The target is a tail terminator protein from Actinomycetes, and the sequence used here may be a single domain of it. Its site spans a strand, the acidic loop that follows it, and a stretch near the C-terminus where aromatic residues mingle with arginines.

Target sequence: MAIDIDALLRRVVGDVFAADVRVDYSTEKAPHEHRVRLTDPSGTRHAGLRASYEWFEAVVFDLDVSTALYDYDDEEDDKEAVLRALALVVRAYLDGEGRIVQRRGLLRSSPVLRVEMLGREWELGRRWSRPHYP

The starting design is a helical minibinder of 87 residues: PEEAIRKFKELAELAKTMTDEQMEAVKKALKKRFKGNQELKDTAALLLFAALNPGQGSPEPEDFLDPVVAEAVAGLYEIAEEVKAKS

Modelled complex:
Amino acid sequence: MAIDIDALLRRVVGDVFAADVRVDYSTEKAPHEHRVRLTDPSGTRHAGLRASYEWFEAVVFDLDVSTALYDYDDEEDDKEAVLRALALVVRAYLDGEGRIVQRRGLLRSSPVLRVEMLGREWELGRRWSRPHYP
Amino acid sequence: PEEAIRKFKELAELAKTMTDEQMEAVKKALKKRFKGNQELKDTAALLLFAALNPGQGSPEPEDFLDPVVAEAVAGLYEIAEEVKAKS
């Protein structure tokens, strides 16, 4: 039975985010067909989650930074764990956590958001950034 | 890093010509090749995603200075070549 990614996204969002967080779902063309925009109660922090069958992304719109994880397995528990981890990182950001640092590139520096969650440091950077594990 | 960039570009070209069955073989081989190293496995998967989805974010040339990226692209390229050679 194929996994319903939209239902999974909605379940995770409902479990992780408080009722006073603004939640705006949307559907787009693949590969990022299932999306949610999340805004904190004060309206000052804006983030999102994006999901497809194999690819999951957390985005912080305020800084134009993101991180993505790819799930190779056709098991709902594995996909849920990945998506829940990203959701918790986004929740931390919406709660006012996170540190902004500058990463030096060849031509310019770019912002990176670092969030401590689930016993590791998550790093959100420019679109396409490899994960860094301690 | 020049070799890793070349391999990524060649990987993207190979991916354009793959059938769904060949792509599933690449994904299975990726999981097997990098079993036991989650950082390399996830990096290789993101490289494959970028190769299949230009315009959805791609590594910059400086990313290939990272030895994790270089190793991931090299392994993924070898997998893609093997899958194409068997068809």

All structures and outcomes here come from computer models, and experiments could tell a different story. At the start, binder helix 2 faces target E54, Y72 and D73, and helix 3 runs across target Y70, Y72, W128, R130 and Y133. A loop and helices 4 and 5 also approach target W128 and R130. Each mutant is built on the running best and compared with it, and every change is in the binder.

D42→E, in helix 3, is predicted to improve binding. Like the aspartate, the glutamate packs against target Y133 and hydrogen-bonds to it. Elsewhere, binder L48 replaces binder K31 against target Y72. The longer side chain may let the helix settle differently, though its own contacts do not explain the gain. This mutant becomes the running best.

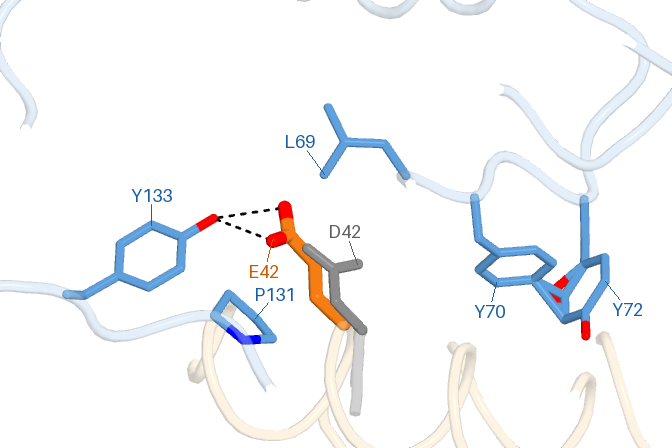
D42→E near target Y70, Y72 and Y133, with the old side chain in gray, the new one in orange and target residues in blue. Here and below, any dashes link polar atoms that lie close in one sampled model; the text follows the consensus of the predictions, so the two can differ.

D63→I, in helix 4, is predicted to impair binding severely. The aspartate lies against target W128, and with isoleucine the complex has no reliable modelled arrangement. Losing a negative charge near the target's arginines may be responsible. The change is dropped.

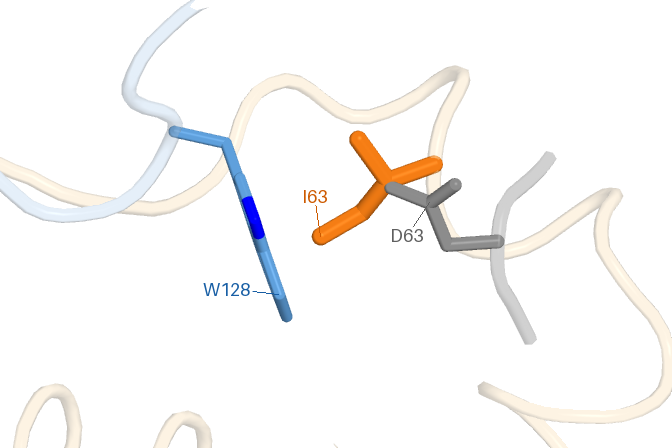
D63→I beside target W128.

With E42→S + A45→D + L46→V + L47→E, all in helix 3, the modelled interaction gets much weaker. The original residues touch target Y133, Y70 and Y72, A68, and W128 respectively, and the mutant cannot be placed with confidence. Putting carboxylates where nonpolar side chains meet aromatic rings is plausibly costly, but no single change can be blamed. None is kept.

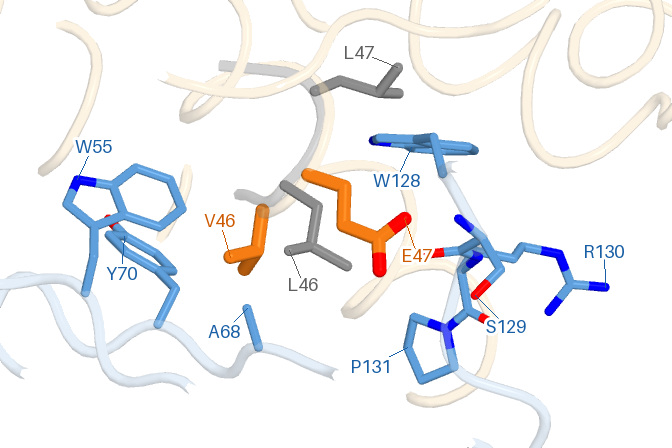
L46→V and L47→E, laid onto the earlier design's pose, near target A68, Y70 and W128.

A45→G is predicted to be tolerated, with essentially no effect. The alanine packs against target Y70 and Y72, whereas the glycine makes a backbone hydrogen bond to Y72. The methyl group seems dispensable, perhaps because the backbone itself can engage the target. The running best keeps alanine.

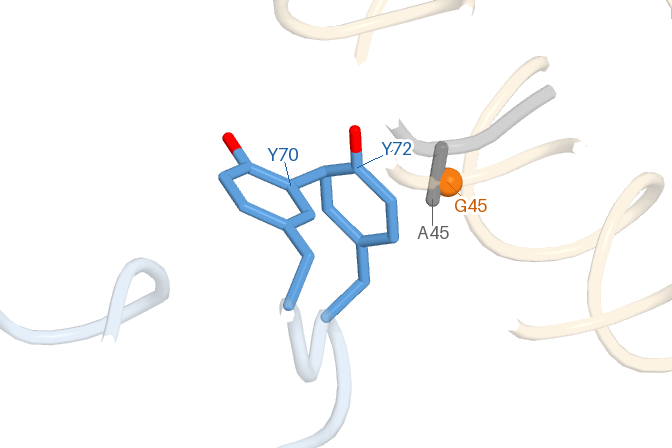
A45→G next to target Y70 and Y72.

For D63→L, the predicted effect is negative. Where the aspartate rests on target W128, leucine only grazes W128 and R130. Binder A50 and Q56 find new contacts, but binder L47 leaves W128, L46 leaves target A68, and E39 loses its hydrogen bond to the backbone of target Y133. Both hydrophobic replacements at 63 suggest that this basic neighbourhood prefers a small acid, and aspartate stays.

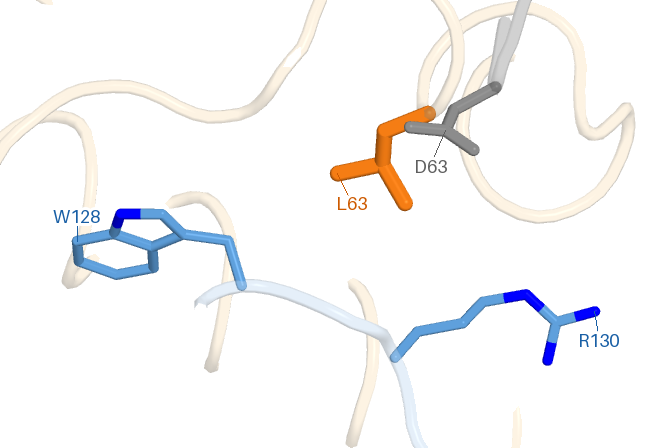
D63→L with target W128 and R130.

F49→N, in helix 3, outperforms the running best in silico. The phenylalanine leans on target W55, while the asparagine packs against target Y70 and hydrogen-bonds to it. A compact amide appears to suit the tyrosine, which offers a polar partner as well as a ring. N49 is carried forward.

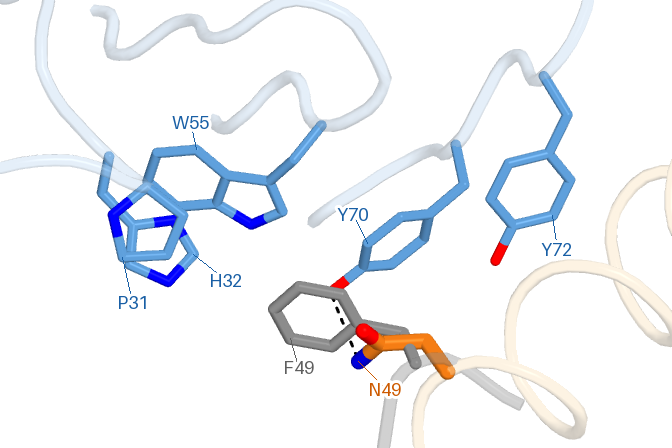
F49→N among target P31, W55, Y70 and Y72.

L48→Q is predicted to be highly damaging. The leucine packs against target Y72, and the glutamine mutant yields no trustworthy pose. A polar amide is probably a poor cover for this ring, so leucine remains.

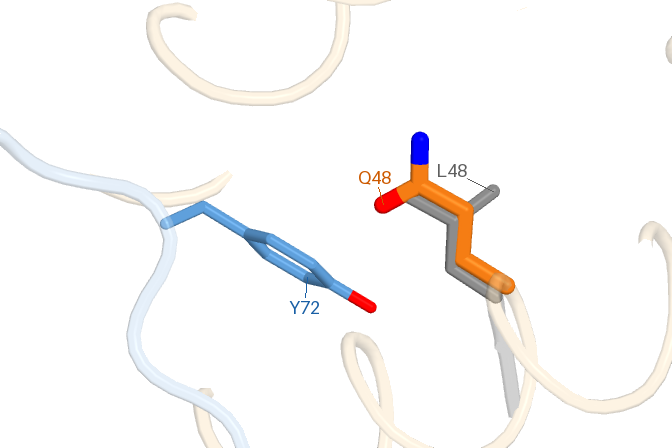
L48→Q, laid onto the earlier design's pose, beside target Y72.

P59→Q, in the loop after helix 3, underperforms by a wide margin in silico. Both residues pack against target W128, and the mutant even adds a salt bridge from binder D63 to target R127 and a contact from binder E62 to target L106. The contacts do not account for the decline, although proline's rigidity may help shape the loop. Proline is retained.

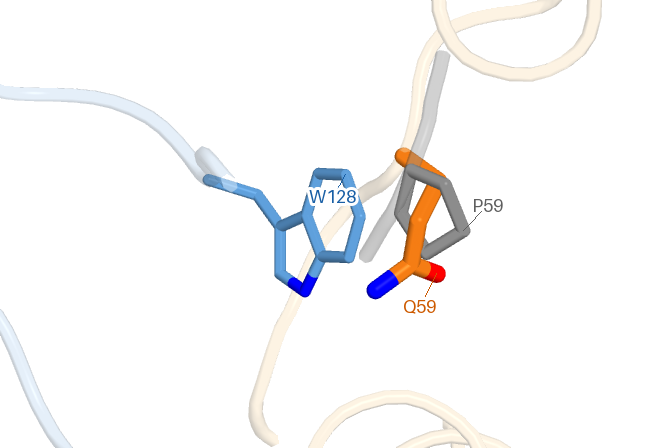
P59→Q against target W128.

L46→E is predicted to impair binding greatly. In the running best, this leucine touches both target Y70 and W128, linking the strand to the C-terminal stretch. With glutamate, no dependable complex emerges, probably because burying a charge between aromatic residues is expensive. The change is discarded.

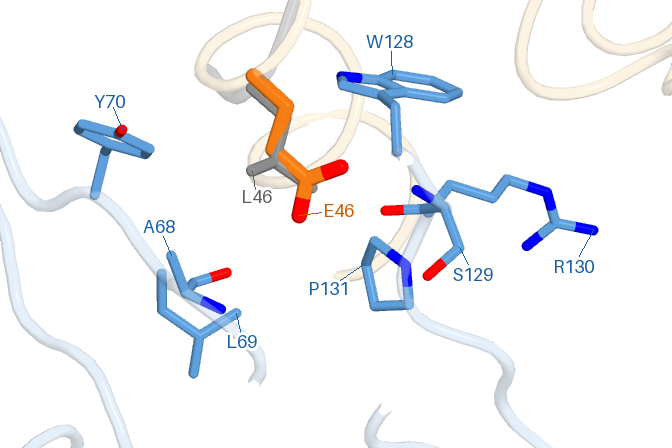
L46→E, laid onto the earlier design's pose, near target Y70, W128 and R130.

E39→L, in helix 3, has a strongly negative predicted effect. The glutamate forms a salt bridge with target R130 and packs against Y133. Leucine touches target P131 and Y133 but cannot pair with the arginine, and binder L30 and Q38 lose their contacts with target Y72 and Y133 respectively. Nonpolar packing seems a poor substitute for the charge pair, and E39 stays.

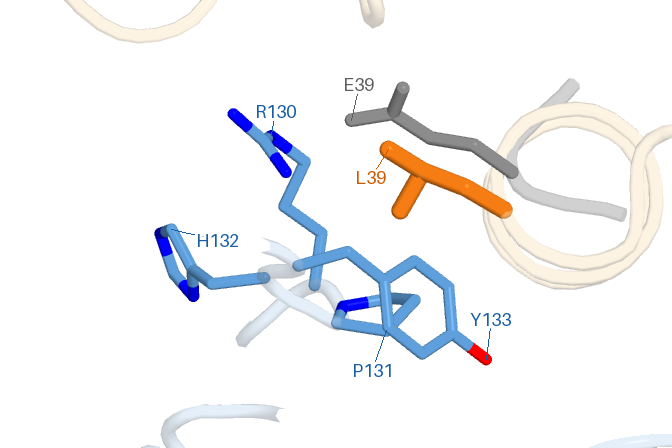
E39→L alongside target R130, P131 and Y133.

With L48→F, the modelled interaction gets far weaker. Leucine's packing on target Y72 gives way to a complex whose arrangement is uncertain. Since glutamine also fares badly here, the position probably needs leucine's shape as well as its hydrophobicity. The running best is unchanged.

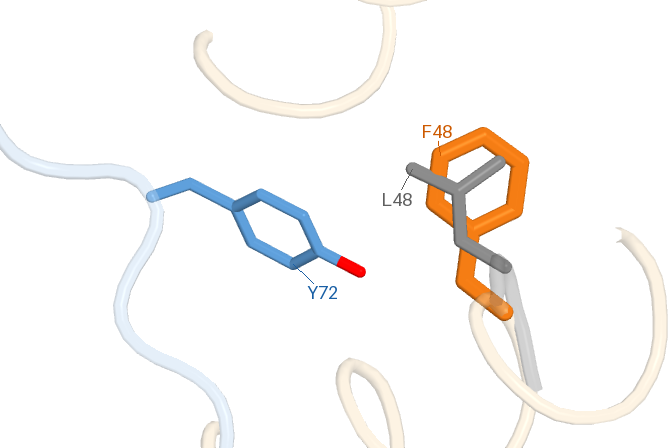
L48→F beside target Y72.

M23→K + Q38→E + E42→D + G57→T is predicted to be advantageous. Position 23 has no stable target contact in either form, and position 38 stays against target Y133. Returning to aspartate at 42 gives up a salt bridge with target R120 and packing on P131, but adds packing on L69 and keeps the Y133 hydrogen bond. In the loop, threonine packs against target R127 and W128, where glycine only skims W128.

In helix 2, binder K28 now forms a salt bridge with target D74 and a hydrogen bond to the backbone of Y72, while binder K31 pairs with target D78. Fuller loop packing and better charge pairing could both contribute, but the credit cannot be divided. All four changes enter the running best.

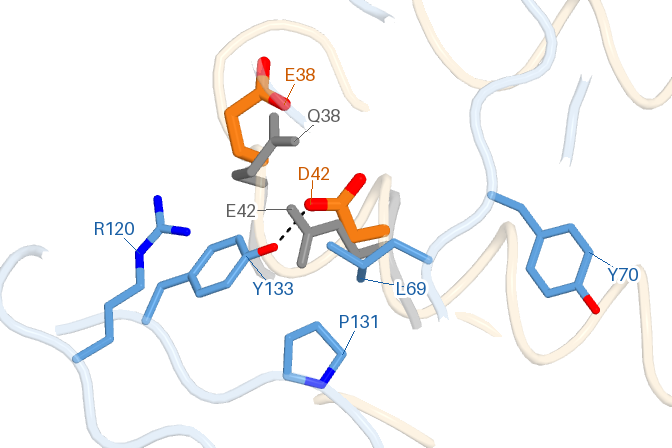
E42→D and Q38→E near target L69, R120, P131 and Y133.

N49→F is predicted to be very damaging. The restored phenylalanine reaches toward target P31 and W55, abandoning the packing and hydrogen bond with Y70. Binder K28 also loses target Y72 and D74, and binder L30 comes off Y72. This reversal supports the value of asparagine in a second background, and N49 is kept.

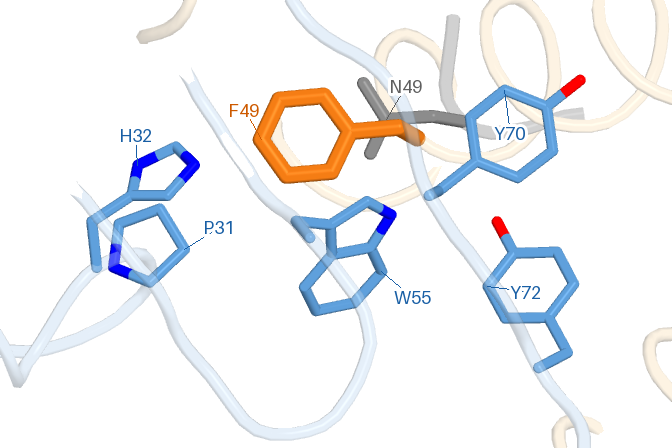
N49→F among target P31, W55, Y70 and Y72.

K28→H + K31→H + T57→F + P59→G underperforms badly in silico. The lysines form salt bridges with target D73, D74 and D78, T57 lies against target R127 and W128, and P59 rests on W128. The mutant has no credible pose. Mostly neutral histidines would weaken the charge pairing, and the loop changes could disturb packing, but these effects cannot be separated. The set is dropped.

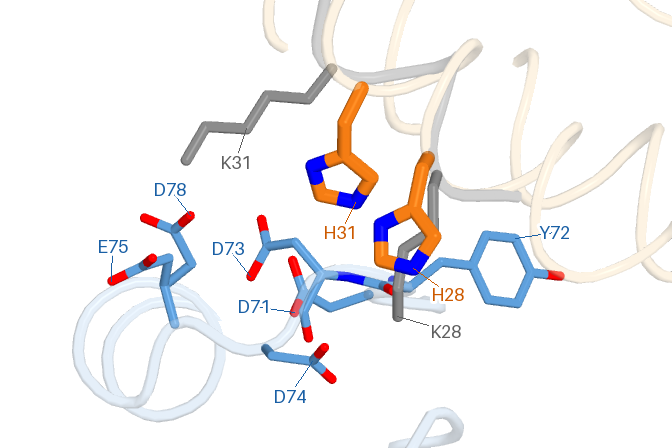
K28→H and K31→H, laid onto the earlier design's pose, facing target Y72, D73, D74 and D78.

E38→Q leaves predicted binding about the same. Either residue packs against target Y133. Binder K31 loses its salt bridges with target D73 and D78 but still touches D73, which now pairs with binder K41. The charge at 38 thus appears unimportant, and the running best keeps glutamate.

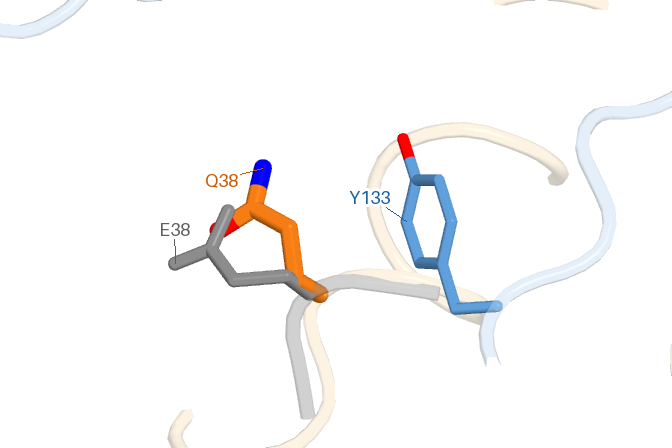
E38→Q next to target Y133.

V68→W, in helix 5, is predicted to impair binding sharply. Valine packs against target R130, whereas tryptophan finds no lasting contact. Binder D42 gains a salt bridge with target R120, but binder E39 loses its bridge to R130, and both E38's packing and D42's hydrogen bond with target Y133 disappear. The large ring may unsettle this whole end of the interface. Valine stays.

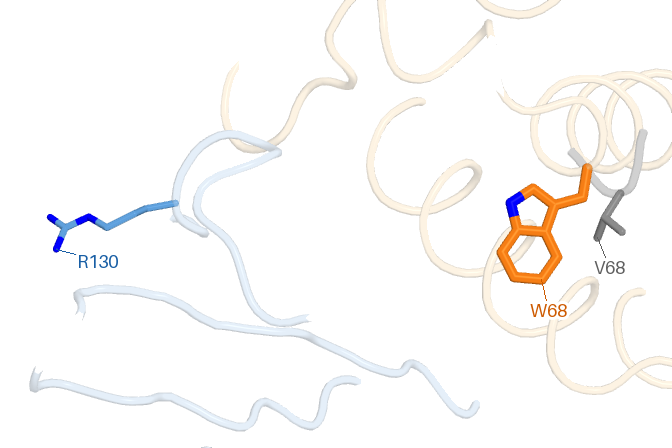
V68→W beside target R130.

The best design overall carries M23→K + Q38→E + F49→N + G57→T, with position 42 back at its original aspartate. It far outperforms the starting design in silico, and its interface is predicted with confidence.

Final sequence: PEEAIRKFKELAELAKTMTDEQKEAVKKALKKRFKGNEELKDTAALLLNAALNPGQTSPEPEDFLDPVVAEAVAGLYEIAEEVKAKS

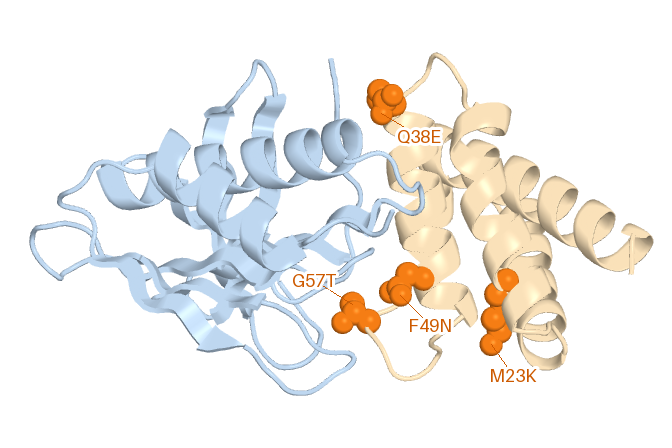
The whole final complex, with the target in pale blue, the binder in pale orange and side chains that differ from the start as orange spheres.

The predictions favor a binder whose helix 3 covers the target's aromatic residues, with leucine at 46 against Y70 and W128, leucine at 48 against Y72, and asparagine at 49 hydrogen-bonding to Y70. Around target R130 and W128, they favor acids at binder 39 and 63, a compact valine at 68 and proline at 59. An acid of either length at 42 can hydrogen-bond to target Y133. Lysines at 28 and 31 facing the target's acidic residues, leucine at 47 and threonine at 57 also fit the models, though none is tested alone. Position 38 accepts glutamate or glutamine, and 45 accepts alanine or glycine. The predictions argue against a charge at 46, glutamine at 48 or 59, hydrophobic replacements at 39 or 63, and bulky aromatics at 48, 49 or 68.